Side-chain substitutions in a minibinder against a Mor domain protein

The target is a Mor transcription activator domain-containing protein from Bacteroidota, or possibly one domain of it: MATNQTLLNKRNQALFNEYAEMWGKQGMREDLIFEKLSEKYFLCRDTVYRIILKQSKTSKNHEDESGN

The starting binder has 78 residues: MEEFKSAEEAVKELRGLEPEDGGLIAYIANQIIKTKDKEGIKEAIKIVEKAAKEVKDENEKKHYKKLAEKLKKALKAS

Predicted starting complex, target first:
Amino acid sequence: MATNQTLLNKRNQALFNEYAEMWGKQGMREDLIFEKLSEKYFLCRDTVYRIILKQSKTSKNHEDESGN
Amino acid sequence: MEEFKSAEEAVKELRGLEPEDGGLIAYIANQIIKTKDKEGIKEAIKIVEKAAKEVKDENEKKHYKKLAEKLKKALKAS
């Protein structure tokens, strides 16, 4: 049985992957994306936004971009 | 999804959640739908309907009722 933190990580990854597809492949407006994900995952839009932002920063957060 | 090898595994995780874990419950219930396992979907319906009765917030109740309807529709399709 997975822990709640492990389940939360899997959920958040799945949510972010759906966001990236809706935005990048389908060209869906972000307000519609947030509404659909909010309903599907039963999270308020602010929480959906924070998850997406955190997952995006984790992908870009390398400490190696000190140029400029 | 690769996280759950079977509907039985997903149901086991679902039973371990509390009604306030709405986002996790929704996630796992949707994973169970993907398995198309009638027995797993029946168990998910029971758990989700119980959660709908236990939560006090009306929006949470609506969420769980909608989720239960989705599971029941999937049960008919499986």
């Amino acid at each position: 049985m997975a822990t709640n933190q492990t389940l939360l990580n899997k959920r958040n990854q799945a949510l972010f992957n759906e966001y990236a597809e809706m935005w990048g492949k389908q060209g869906m407006r972000e307000d519609l994306i947030f509404e659909k994900l909010s309903e599907k995952y039963f999270l308020c839009r602010d929480t959906v936004y924070r998850i997406i932002l955190k997952q995006s920063k984790t992908s870009k957060n390398h400490e190696d971009e000190s140029g400029n | 999804m690769e996280e759950f090898k079977s509907a039985e595994e997903a149901v086991k995780e679902l039973r371990g959640l509390e009604p306030e874990d709405g986002g996790l419950i929704a996630y796992i219930a949707n994973q169970i739908i993907k398995t198309k396992d009638k027995e797993g979907i029946k168990e998910a319906i029971k758990i989700v309907e119980k959660a709908a009765k236990e939560v006090k917030d009306e929006n949470e109740k609506k969420h769980y009722k909608k989720l239960a309807e989705k599971l029941k529709k999937a049960l008919k399709a499986s």

The site spans the target's N-terminal tip, a helical stretch including L7, L8, K10, R11 and A14, and a patch from E39 to L43. The binder's second helix lays L24, Y27 and I28 against the helical stretch, while its fourth helix meets target F42. All structures and binding effects here come from computation rather than measurement. Each trial modifies the baseline, the best design so far.

Trial 1 combines E13->S and D21->K. Binder E13, in the first helix, rests against target M1 and A2 and hydrogen-bonds to the A2 backbone, while loop residue D21 grazes target N4. The pair is predicted to be deleterious and is dropped. No reliable binding mode emerges, perhaps because serine cannot reach A2, though either substitution could be responsible.

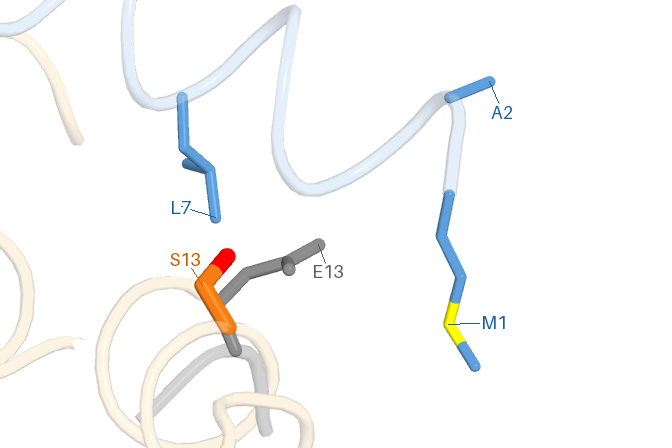
E13->S near target M1, A2 and L7, with the old side chain gray, the new one orange and target residues blue. Dashes in these pictures mark polar contacts in a single prediction; the text follows the consensus of the predictions, so the two can differ.

Trial 2 makes Y27->F and H63->R. Binder Y27 lies among target K10, R11, A14 and Y41, and H63, in the fourth helix, touches target F42. Together they are expected to help greatly, and both enter the baseline. The new side chains keep the same partners, while binder E3 gains a backbone hydrogen bond to target K10 and binder F4 meets target L7. Shedding a partly buried hydroxyl may be favorable, but this trial cannot divide the credit.

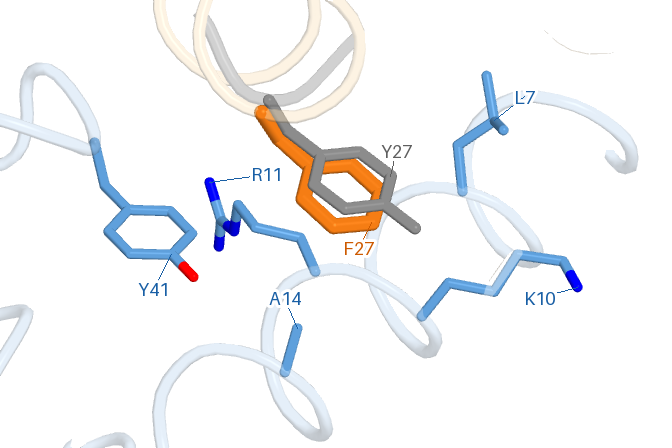
Y27->F among target L7, K10, R11, A14 and Y41.

Trial 3, F27->E, puts an acid in place of the ring contacting target K10, R11, A14 and Y41. It is predicted to be strongly deleterious, with no dependable placement of the binder. Although K10 and R11 are positively charged, what they offer here is probably their hydrocarbon stems.

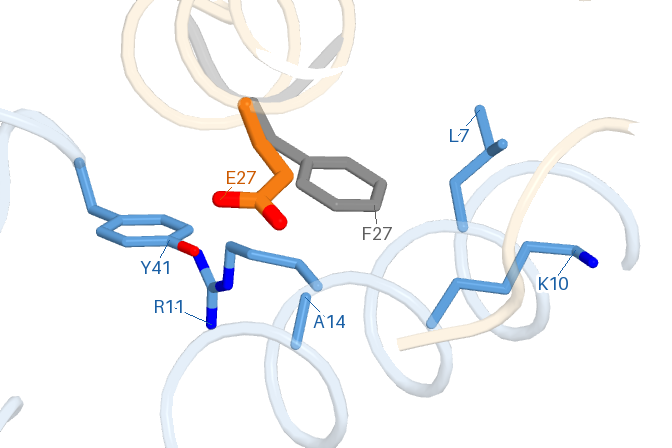
F27->E overlaid on the baseline pose, with target K10, R11, A14 and Y41.

Trial 4 tests F27->L in the same pocket. This is expected to hurt badly, and the binding mode becomes uncertain. Hydrophobicity alone seems insufficient, since leucine lacks the ring's broad, flat face.

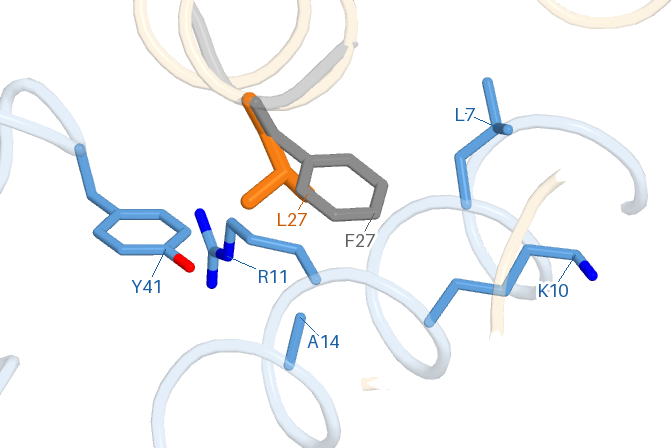
F27->L overlaid on the baseline pose, with target K10, R11, A14 and Y41.

In trial 5, F4->I alters a binder loop residue lying against target L7 and K10. The prediction is strongly deleterious, with no convincing complex. The shorter, branched isoleucine may be unable to span those residues.

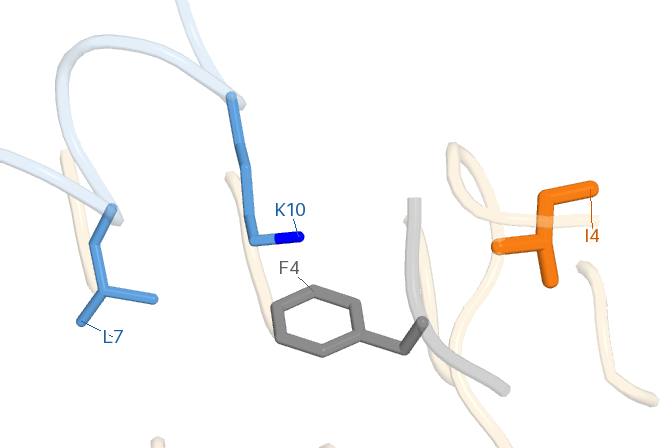
F4->I overlaid on the baseline pose, beside target L7 and K10.

Trial 6 makes E60->L in the fourth helix, where the baseline's glutamate has no consistent target contact. The substitution is predicted to be beneficial and is carried forward. L60 settles against target F42, plausibly giving that ring a nonpolar neighbor that is easier to remove from water than a carboxylate.

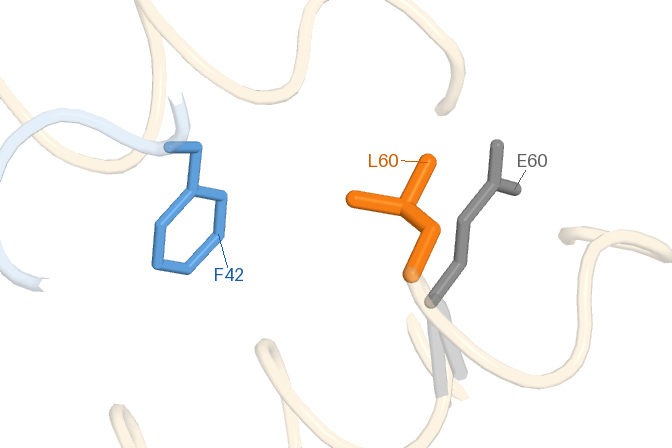
E60->L beside target F42.

Trial 7, F27->W, enlarges the ring held among target K10, R11, A14 and Y41. It is expected to hurt considerably. Tryptophan keeps those partners, but binder L24 trades target N4 for R11, and binder K66 loses its salt bridge to target E39. The extra bulk probably shifts the surrounding interface.

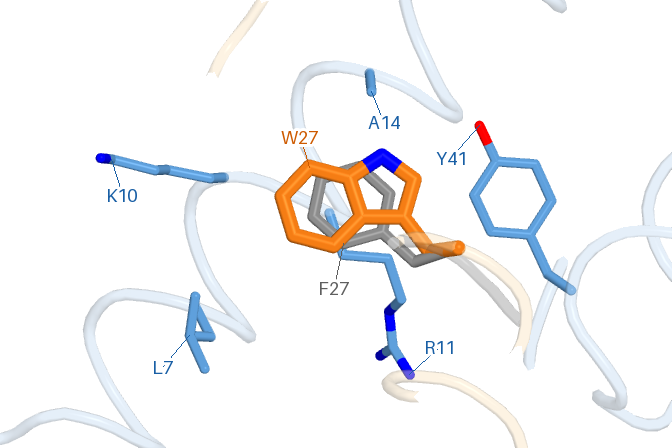
F27->W among target L7, K10, R11, A14 and Y41.

Trial 8 restores the original residue in that pocket with F27->Y. The reversal is predicted to be deleterious. Tyrosine touches the same residues, although binder E13 loses contact with target L7. This isolates the hydroxyl, suggesting that its removal supplied some of the gain in trial 2.

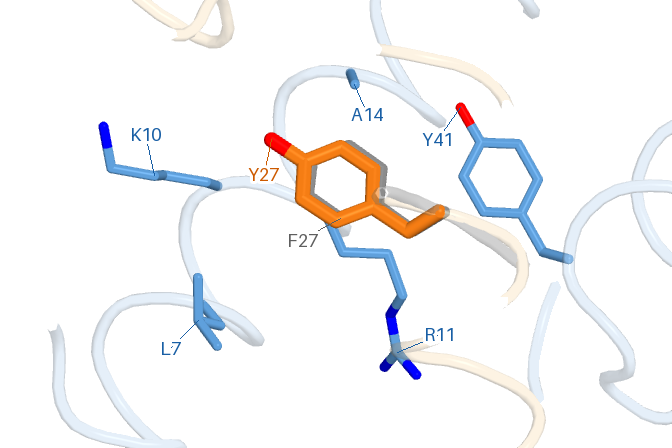
F27->Y among target L7, K10, R11, A14 and Y41.

Trial 9 pairs E3->D with A26->G. Binder loop residue E3 leans on target K10 and makes a backbone hydrogen bond to it, while A26, in the second helix, touches target F42. The pair is expected to hurt severely, and no clear binding mode remains. Glycine may loosen the helix and aspartate has less reach, but their effects cannot be separated.

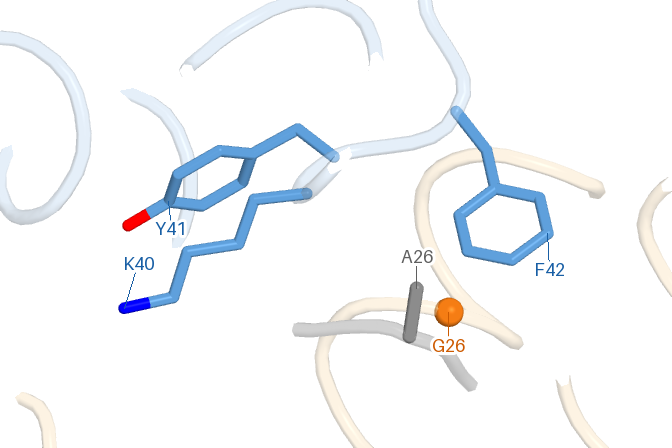
A26->G beside target K40, Y41 and F42.

Trial 10 introduces L24->I and L67->P. Binder L24 sits against target N4, L7 and L8, while L67, in the fourth helix, just brushes target F42. This combination is predicted to be highly deleterious, leaving the binder's position unresolved. Proline probably disrupts its helix, though isoleucine's different branching could also matter.

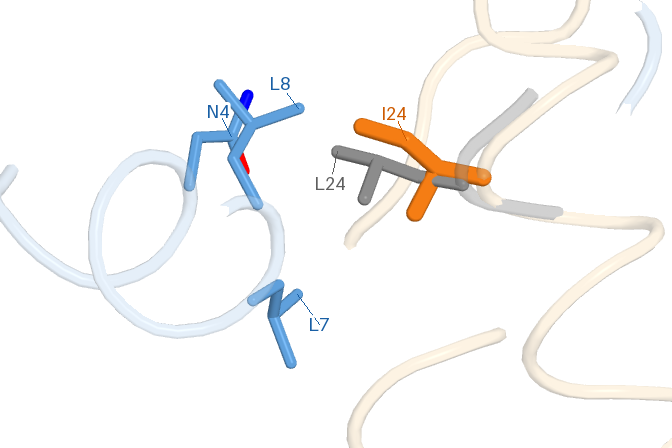
L24->I overlaid on the baseline pose, with target N4, L7 and L8.

Trial 11 combines E3->D with A26->T, again changing residues that contact target K10 and F42. A large deleterious effect is predicted, without a trustworthy complex. Threonine may crowd a space suited to alanine, but E3->D could equally explain both this trial and trial 9.

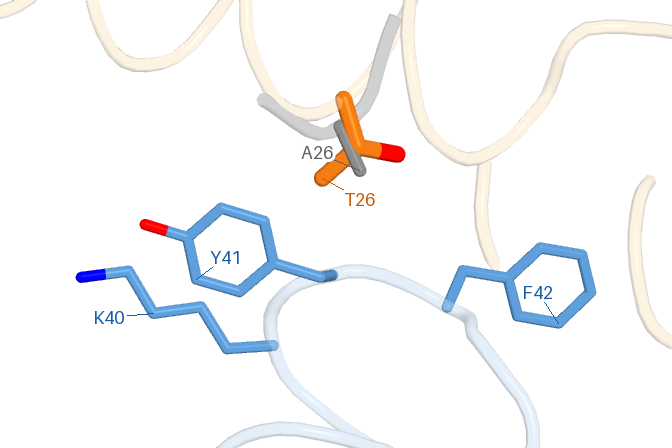
A26->T beside target K40, Y41 and F42.

In trial 12, L24->E replaces the leucine covering target N4, L7 and L8. It is expected to hurt greatly. Glutamate retains only L7, and although binder F27 gains contact with that target leucine, binder F4 and E13 lose it. A charge seems poorly suited to this largely nonpolar surface.

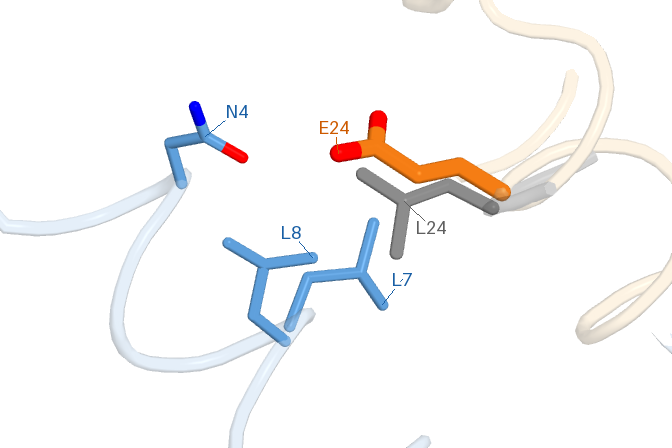
L24->E beside target N4, L7 and L8.

Trial 13 makes F27->D amid target K10, R11, A14 and Y41. The change is predicted to be strongly deleterious and yields no credible binding mode. Like glutamate, aspartate presumably brings charge where the pocket needs a ring.

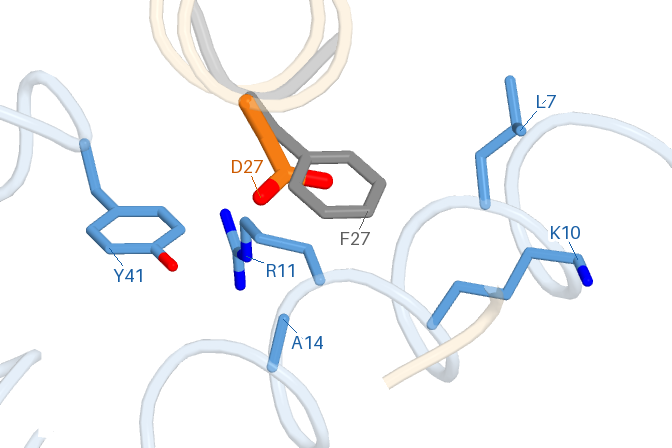
F27->D overlaid on the baseline pose, with target K10, R11, A14 and Y41.

Trial 14, G23->S, changes a second-helix glycine that only skims target Y41 and F42. It is expected to help, and it joins the baseline. S23 hydrogen-bonds to target R11 and the backbone of Y41 and nestles against L43, while binder M1 now reaches target N17. The small hydroxyl appears to link the two sides of the site without crowding them.

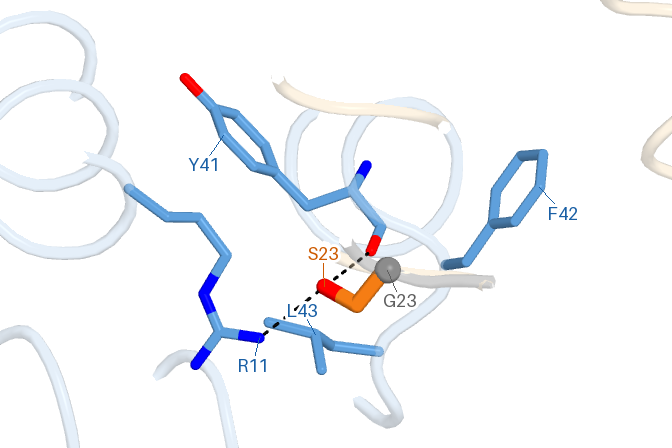
G23->S among target R11, Y41, F42 and L43.

Trial 15 repeats F27->L on this baseline, where the ring still meets target K10, R11, A14 and Y41. Again it is expected to hurt badly, with no reliable placement. The serine's hydrogen bonds apparently cannot compensate for the missing ring.

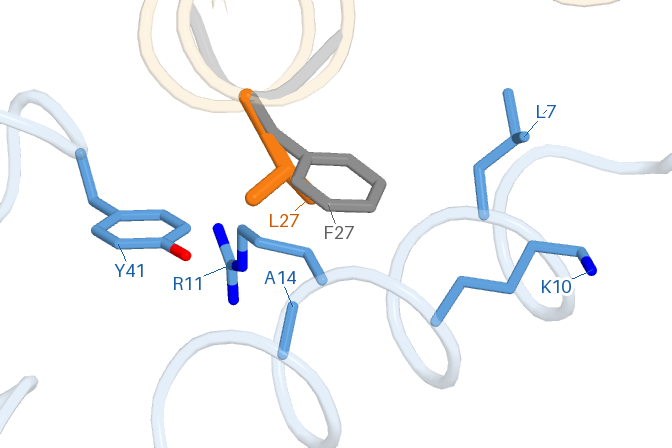
F27->L overlaid on the baseline pose, with target K10, R11, A14 and Y41.

Trial 16 joins E13->V to F27->E. Binder E13 hydrogen-bonds to the backbone of target A2 and touches A2 and L7, while F27 occupies its usual pocket. The predicted effect is highly deleterious, and the complex is poorly defined. Valine's side chain cannot form that hydrogen bond, but trial 3 suggests F27->E alone could explain the outcome.

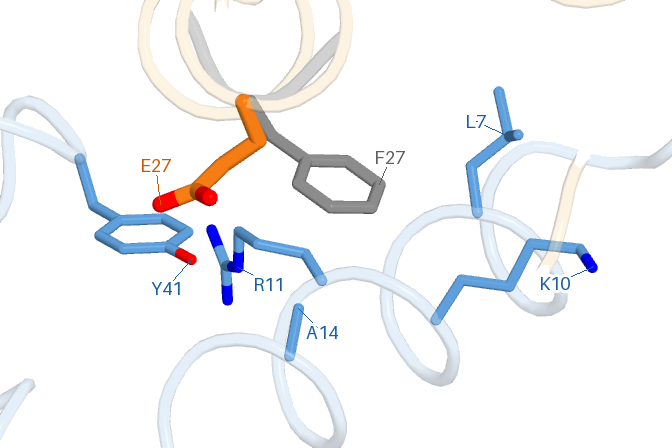
F27->E overlaid on the baseline pose, with target K10, R11, A14 and Y41.

Trial 17 makes F27->N and R63->A, replacing the same ring and an arginine lying against target F42. The pair is expected to hurt severely, and no settled binding mode appears. Losing the ring is a likely cause, so the arginine's own contribution remains unknown.

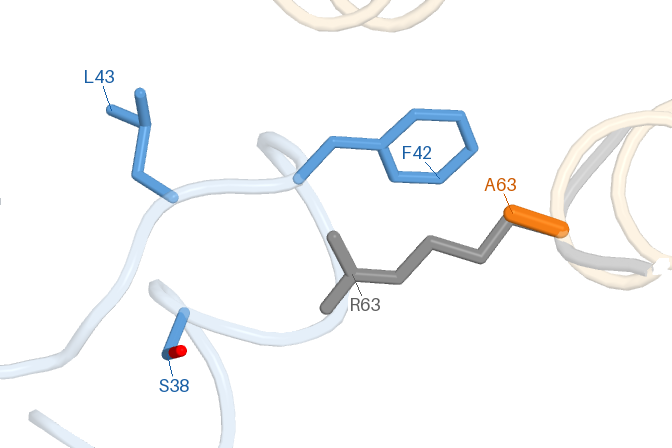
R63->A overlaid on the baseline pose, with target S38, F42 and L43.

The best design carries G23->S, Y27->F, E60->L and H63->R. Together these are predicted to be strongly beneficial relative to the start, and the interface is modelled with confidence.

Its sequence is: MEEFKSAEEAVKELRGLEPEDGSLIAFIANQIIKTKDKEGIKEAIKIVEKAAKEVKDENLKKRYKKLAEKLKKALKAS

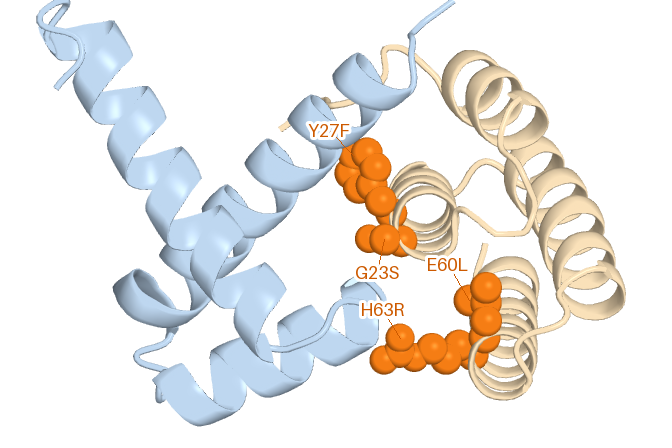
The final complex, with the target pale blue, the binder pale orange and side chains that differ from the start as orange spheres.

The predictions favor, most clearly, phenylalanine at binder position 27, among target K10, R11, A14 and Y41. Tyrosine is expected to hurt there, and tryptophan, leucine and acids to hurt greatly. They also favor leucine over glutamate at binder position 24 and phenylalanine over isoleucine at position 4, both covering target L7, along with a small hydrogen-bonding serine at 23. Around target F42 they favor a nonpolar leucine at binder position 60, which joins A26, R63, Y64 and L67 against that ring.

Keeping binder E3, E13, A26 and R63 and avoiding proline in the fourth helix look prudent, though the evidence comes only from paired substitutions. Above all, the predictions argue against trading snug nonpolar packing for an acid merely because target lysines and arginines are nearby.